Tuning a nanobody against a bacterial Aha1-like protein

The starting design is a 118-residue nanobody (VHH) that sits on its target, a bacterial Activator of Hsp90 ATPase homologue 1/2-like C-terminal domain-containing protein, using all three CDRs and part of its framework. Every structure and binding outcome here is a computational prediction, and none comes from an assay.

Target: MTEMVVSESLERSAKLKTRSHIHEELFDVTPEGMFGILVTPSAICKWWGATQAIVLPKKGGIWAAAWGDEDDPDYVSSATLLEFDPPRRLTMKYGEYHAKSGQLPFRFSEDAITIFSIMEAEKGCTLRVEQTGFPADAAADDFYDACKTGWKNTFIGIRNYFNENPPK

Starting design: QVKLEESGGGLVQAGGSLRLSCAASGRINSFFVLGWFRQTPGKERELVAAISLLEGDTHYADSVKGRFTISRDNAKSTVYLQMNSLKPEDTAVYYCAALQISFLLAYWGPGTQVTVSS

The predicted pose of the binder on its target:
Amino acid sequence: MTEMVVSESLERSAKLKTRSHIHEELFDVTPEGMFGILVTPSAICKWWGATQAIVLPKKGGIWAAAWGDEDDPDYVSSATLLEFDPPRRLTMKYGEYHAKSGQLPFRFSEDAITIFSIMEAEKGCTLRVEQTGFPADAAADDFYDACKTGWKNTFIGIRNYFNENPPK
Amino acid sequence: QVKLEESGGGLVQAGGSLRLSCAASGRINSFFVLGWFRQTPGKERELVAAISLLEGDTHYADSVKGRFTISRDNAKSTVYLQMNSLKPEDTAVYYCAALQISFLLAYWGPGTQVTVSS
Repeated sequence: MTEMVVSESLERSAKLKTRSHIHEELFDVTPEGMFGILVTPSAICKWWGATQAIVLPKKGGIWAAAWGDEDDPDYVSSATLLEFDPPRRLTMKYGEYHAKSGQLPFRFSEDAITIFSIMEAEKGCTLRVEQTGFPADAAADDFYDACKTGWKNTFIGIRNYFNENPPK
Repeated sequence: QVKLEESGGGLVQAGGSLRLSCAASGRINSFFVLGWFRQTPGKERELVAAISLLEGDTHYADSVKGRFTISRDNAKSTVYLQMNSLKPEDTAVYYCAALQISFLLAYWGPGTQVTVSS
């Protein structure tokens, strides 16, 4: 099939169906301690593996991080903080990013956001992440399922951070 | 800078086996998932198999379950895809990828051709 014929252009213009990836775990730390590591640049560099991070911690503020070489990063990403409600909620809308790497294998929605929710629990808090904008097409099912591992790994990074940096 | 390099592709008869290798160099931390995608002409890349560098969790596409095994060398950033019971429909260019989806990042290798003859 040749790309971009008129009838298929109309079909391609239809609103992209999306789904969310949700991951949730209990942590033995306070909600305030958990929220702190999401917005503290030095913590982000440890639990998320960034080499640099900058955060203006307020609604409408900037979240930015870079990975790779300190002076010549492989990947730079930024986000606007759409919601900033410590210690309970942080919502990030990704903006511009720059990468030396290639493209992801599937198209994501331009409205994709990442939502962190922190819910108080009897002995700590529950951290829930929702990442929106994943393609809902069946051809992306295996990729979507594999991406669950990415957030699982990130949460392990958060646990390792608290093990090495116990809350006072 | 992350670089990925595949090896092990080639021509094989149906029912045969191949082992693909992907050597990763540069700063890949344990938060990455390494995996294999494949692409036939005129189609999008599809995931074949993936493995977590942190805990070794694996994922396989339904079409390869029971026939392919992904593994890694803990001492090196090298990932393997053992492909058994190959079928003509497994013919594709196979790409190694390093993925960190929590911040929407992917690295790709240049690809290696696998051709399965009837």

Numbering is sequential along each chain, with no antibody scheme. Binder CDR3 residues 101 to 105 lie in an aromatic-rich site that includes target W48, W67, Y75, F108 and W151. CDR1 and CDR2 rest on the helical stretch around target K152 and N153, while framework F37 and W108 meet target loop residue P105. Each mutant is compared with the parent sequence, meaning the best design so far, and all swaps are in the binder.

1. V33->I/I101->L changes a CDR1 valine touching target T149 and a CDR3 isoleucine lying among target L104, F108, F134, F143 and C147. Under these swaps, predicted affinity goes up sharply, and the mutant becomes the parent sequence. I33 still touches target T149, while L101 settles against target F143, A146 and C147. Binder L104 now reaches target F134, so the hydrophobic side chains may fit together better, though neither swap can be credited alone.

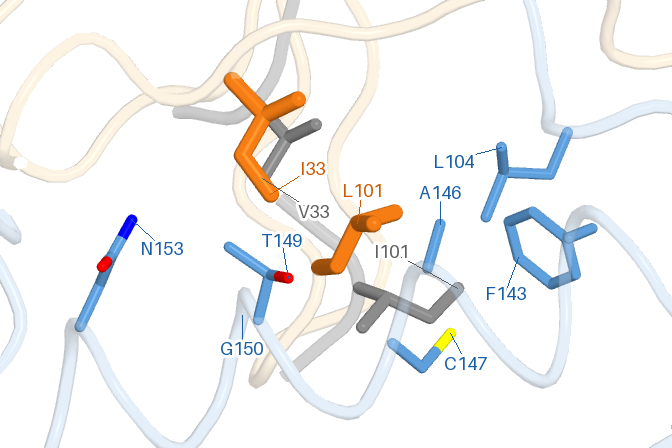
I101->L and V33->I near target F143, A146, C147 and T149, with old side chains gray, new ones orange and target residues blue. Only one of the repeated predictions is pictured each time, with dashes for its possible hydrogen bonds; the discussion ignores those that don't recur across predictions.

2. L54->T/S102->Y alters a CDR2 leucine on target N153 and I156, and a CDR3 serine hydrogen-bonded to target W48 and T154. The pair seems to diminish predicted affinity severely and is dropped. No reliable bound structure emerges, so contacts cannot explain it, but tyrosine is plausibly too large for the serine's niche.

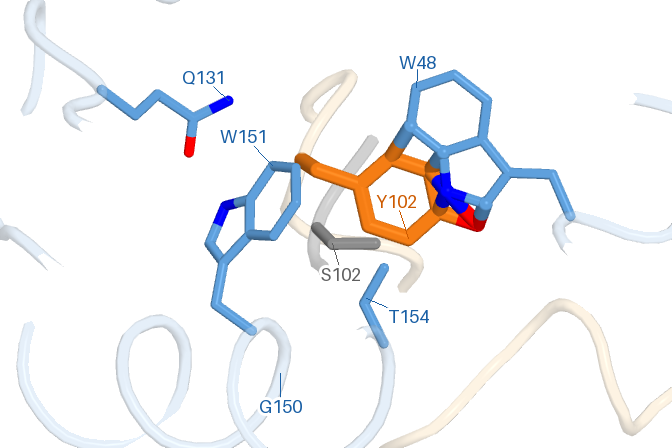
S102->Y with target W48, Q131, W151 and T154.

3. S102->D changes only that serine, which also leans on target W151. The variant shows greatly reduced binding in the prediction, so serine stays. Aspartate keeps the hydrogen bonds to target W48 and T154, although binder L104 and L105 lose touch with target F134 and W67, respectively. Burying a charge beside tryptophans probably costs more than those bonds repay.

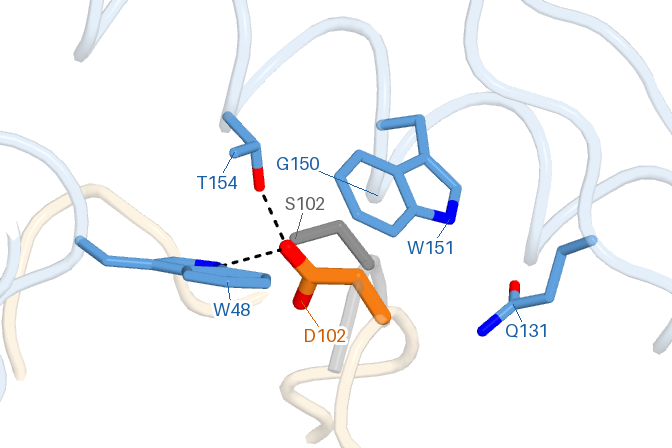
S102->D beside target W48, W151 and T154.

4. I33->T/L54->I/F103->A involves every CDR. Binder I33 touches target T149, L54 touches target N153 and I156, and F103 sits among target W48, W63, W67, Y75, S77 and Y94. Computed binding is stronger than that of the parent sequence, and all three swaps carry forward. T33 hydrogen-bonds to target N153, and I54 keeps the leucine's partners. A103 still touches target W48 and W67, and the binder backbone at 103 and 104 bonds to target Y75. The added polar contacts may outweigh the lost ring.

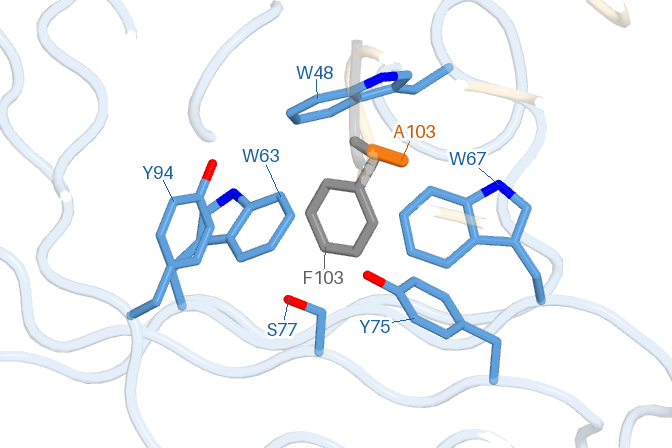
F103->A among target W48, W63, W67, Y75 and Y94.

5. L104->P replaces a CDR3 leucine that contacts target L104, F108 and F134 and bonds through its backbone to target Y75. With this swap, modelled affinity goes down, and leucine stays. Proline's backbone bonds to target Y97 instead, and binder A103 loses target W48 and Y75. Proline restricts the backbone and lacks an amide hydrogen, so it likely distorts the loop.

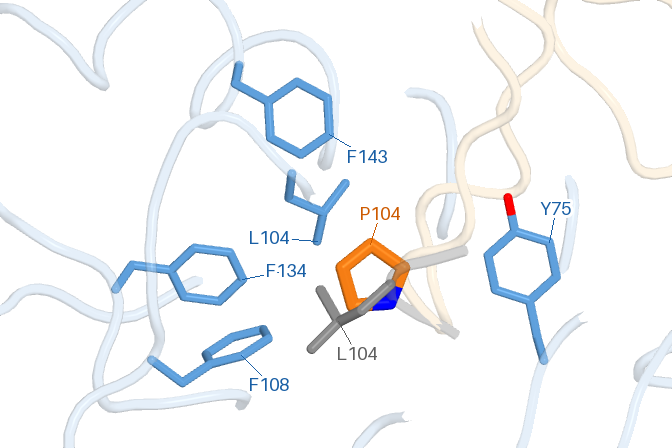
L104->P with target Y75, L104, F108 and F134.

6. E55->R reverses the charge of a CDR2 glutamate that pairs with target K152 and touches target I156. It seems to leave predicted affinity about intact, and the parent sequence stands. Arginine lies along both residues and hydrogen-bonds to target N153, while binder D57 also loses its salt bridge to target K152. These bridges may be worth little, or the new contacts may compensate.

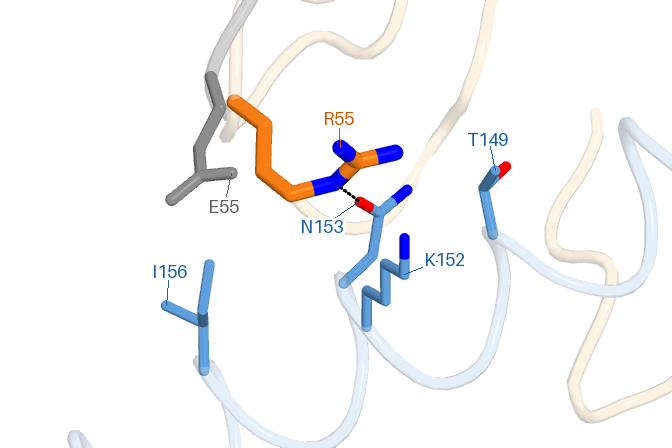
E55->R near target K152, N153 and I156.

7. Y107->K replaces a CDR3 tyrosine that hydrogen-bonds to target D74 and rests on target S101. The variant shows essentially unchanged computed binding and is not kept. Lysine retains both neighbors and forms a salt bridge with target D74, apparently an even trade of one polar interaction for another.

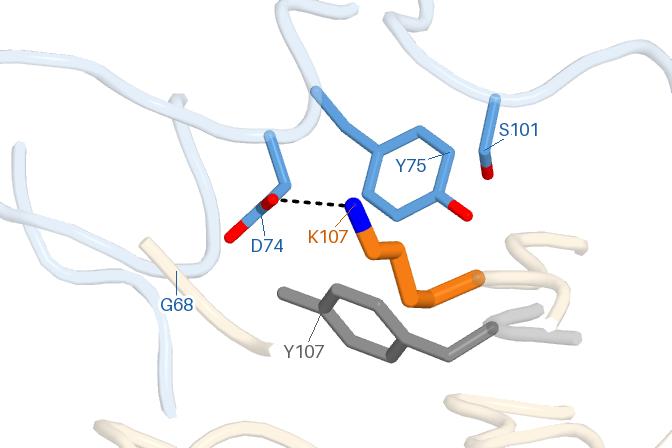
Y107->K beside target D74, Y75 and S101.

8. R27->S/L101->I removes a CDR1 arginine bonded to the backbone of target G68, and restores isoleucine where leucine touches target A146 and C147. Predicted binding is stronger than that of the parent sequence, which this mutant replaces. S27 makes no lasting contact, and I101 meets target F134 and C147. Isoleucine may suit the loop as it now stands, but the opposite swap was part of mutant 1's gain, so removing the arginine could matter as much.

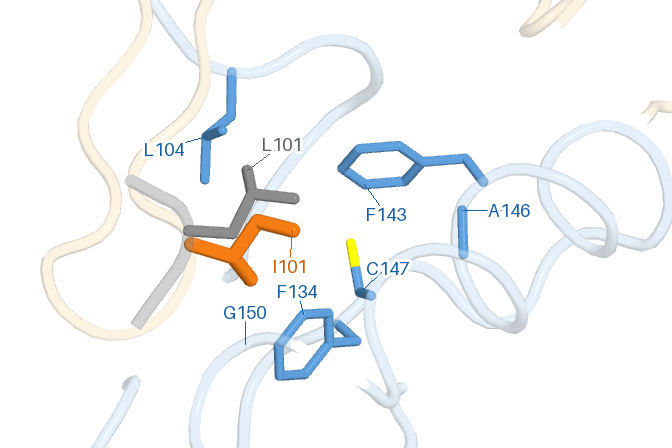
L101->I among target F134, F143, A146 and C147.

9. F31->N/I101->G/A103->F changes a CDR1 ring lying on target W47, W48, G49 and G157, the isoleucine on target F134 and C147, and the alanine on target W48 and W67. Under these swaps, expected affinity falls steeply, and none is kept. The binder cannot be placed with confidence, so there are no new contacts to read. Stripping two hydrophobic side chains is a likely cause, given that earlier designs accommodate F103.

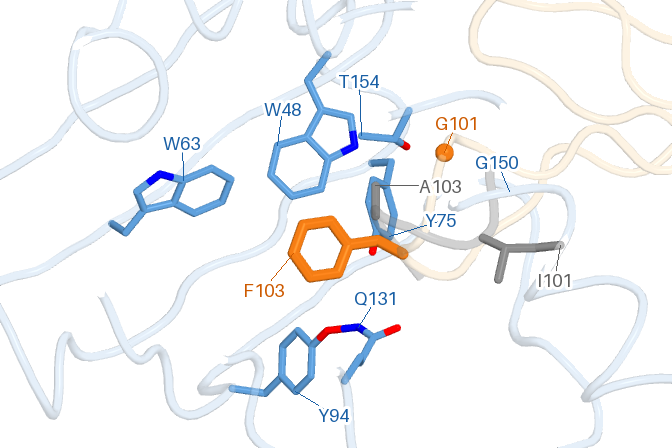
A103->F and I101->G with target W48, W63, Y75, Y94 and Q131.

10. L104->Y replaces the leucine that now touches target Y94 and L104, its backbone bonded to target Y75. The swap seems to enhance modelled affinity and joins the parent sequence. Tyrosine keeps those contacts, extends to target F108, A112 and Q131, and hydrogen-bonds to the backbone of target T132. The ring probably fills spare room while its hydroxyl finds a polar partner.

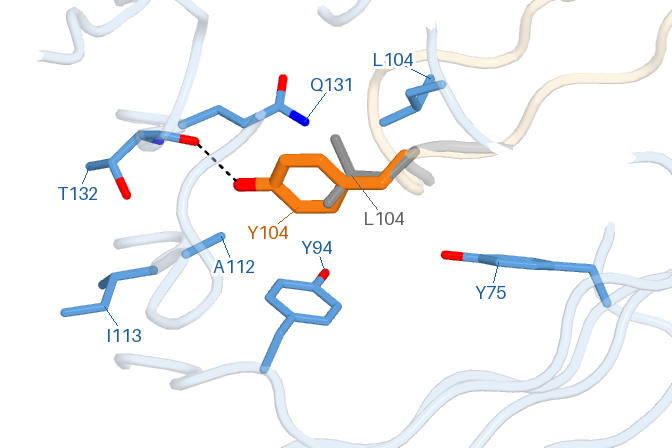
L104->Y among target Y94, L104, A112, Q131 and T132.

11. Y104->S/L105->V shrinks that tyrosine and the adjacent leucine, which lies on target W67 and Y75. The variant shows much weaker predicted binding and is set aside. V105 keeps the leucine's partners, but S104 contacts only target Y97, and binder I101 loses its backbone bond to target Q131. Emptying the tyrosine's pocket looks like the larger problem.

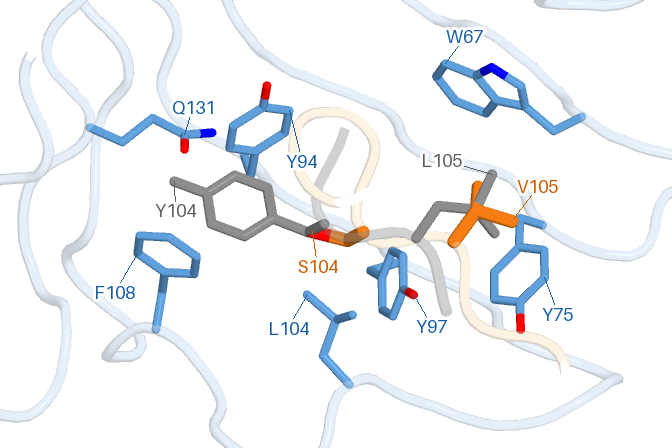
Y104->S/L105->V with target W67, Y75, Y94 and Y97.

12. D57->H/S102->W changes a CDR2 aspartate salt-bridged to target K152 and the serine bonded to target W48 and T154. Computed binding is far weaker than that of the parent sequence, which stays. H57 only grazes target T149 and I156, and binder E55 loses its salt bridge too. W102 presses against target W48, W151 and T154 without the serine's side-chain hydrogen bonds, again suggesting a site for something small, neutral and polar.

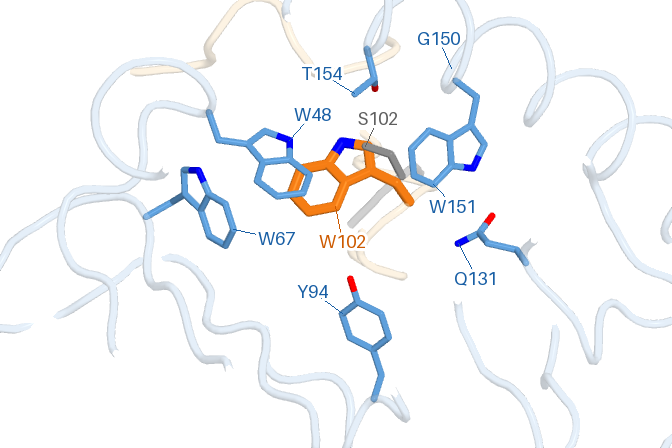
S102->W beside target W48, Q131, W151 and T154.

13. A103->R/Y104->L/L105->I rewrites the CDR3 stretch that covers target W48, W67 and Y75 and reaches target T132. Under this set, predicted affinity drops a long way, and the parent sequence is retained. R103 keeps alanine's contacts, binder L104 touches only target L104 and F108, and I105 loses target W67. Undoing the tyrosine probably accounts for part of the loss, and a charge among aromatic rings may add to it.

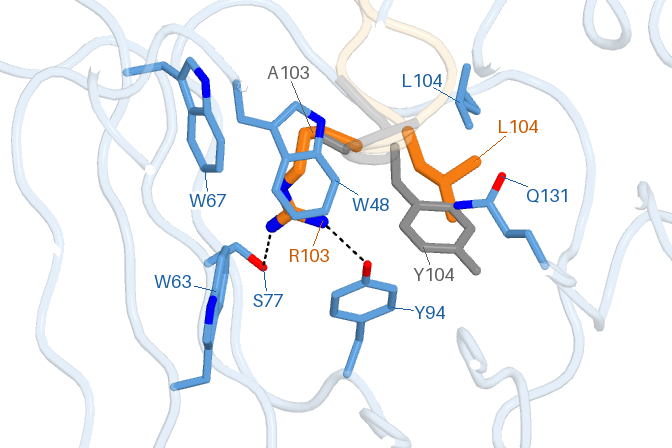
Y104->L and A103->R with target W48, W67, Y94 and L104.

14. D57->Y/Y104->S replaces the aspartate paired with target K152 and the tyrosine lodged against target Y94, F108 and A112. The combination seems to diminish computed affinity greatly and is discarded. Y57 hydrogen-bonds to target K152 and touches target T149, whereas S104 retains only target L104. Mutant 11 shares this serine and fares similarly, which points to the missing ring at 104.

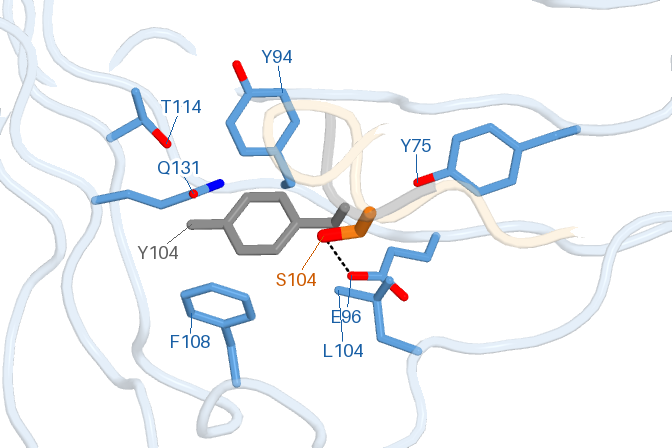
Y104->S near target Y75, Y94, L104 and F108.

15. I54->L/E55->P/I101->V changes two CDR2 residues that together cover target K152, N153 and I156, plus the isoleucine on target F134 and C147. The variant shows reduced modelled binding and is not carried forward. V101 keeps isoleucine's contacts, but L54 touches only target I156, P55 has no stable partner, and binder S52 loses its bond to target N153. Since arginine is tolerated at 55, a proline-distorted CDR2 is a likelier cause than the lost charge.

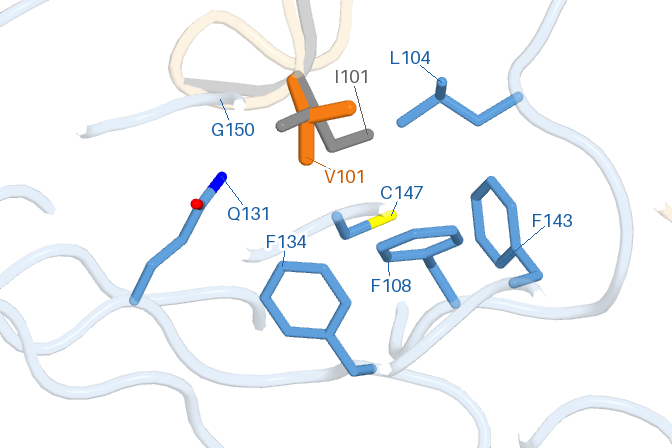
I101->V among target Q131, F134 and C147.

The best design overall is mutant 10, which differs from the start by R27->S/V33->T/L54->I/F103->A/L104->Y. It is predicted to bind far better than the starting design, with a confidently modelled interface.

Final design: QVKLEESGGGLVQAGGSLRLSCAASGSINSFFTLGWFRQTPGKERELVAAISLIEGDTHYADSVKGRFTISRDNAKSTVYLQMNSLKPEDTAVYYCAALQISAYLAYWGPGTQVTVSS

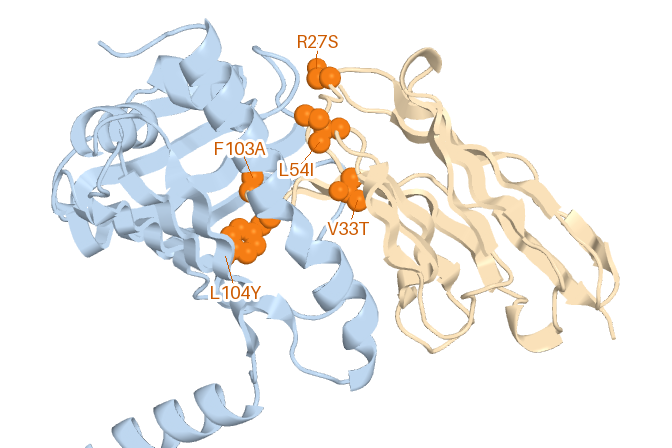
The final complex, with the target pale blue, the binder pale orange and side chains that differ from the start as orange spheres.

The predictions favor a binder whose CDR3 carries the interface, with an aliphatic isoleucine or leucine at 101 against target C147, serine at 102 bonding to target W48 and T154, and tyrosine at 104 reaching the backbone of target T132. Single swaps support the last two choices directly. Alanine suffices at 103, and leucine at 105 covers target W67 and Y75.

Around that core, the favored design offers hydrogen bonds from T33 and S52 to target N153, and hydrophobic F31 and I54 to target I156. Binder positions 55 and 107 look more forgiving, accepting arginine and lysine, respectively. The predictions argue against aspartate at 102 and proline at 104. From combined swaps, and so less certainly, they also disfavor large rings at 102, serine at 104, arginine at 103, proline at 55, and removing the hydrophobic side chains at 31 and 101 together.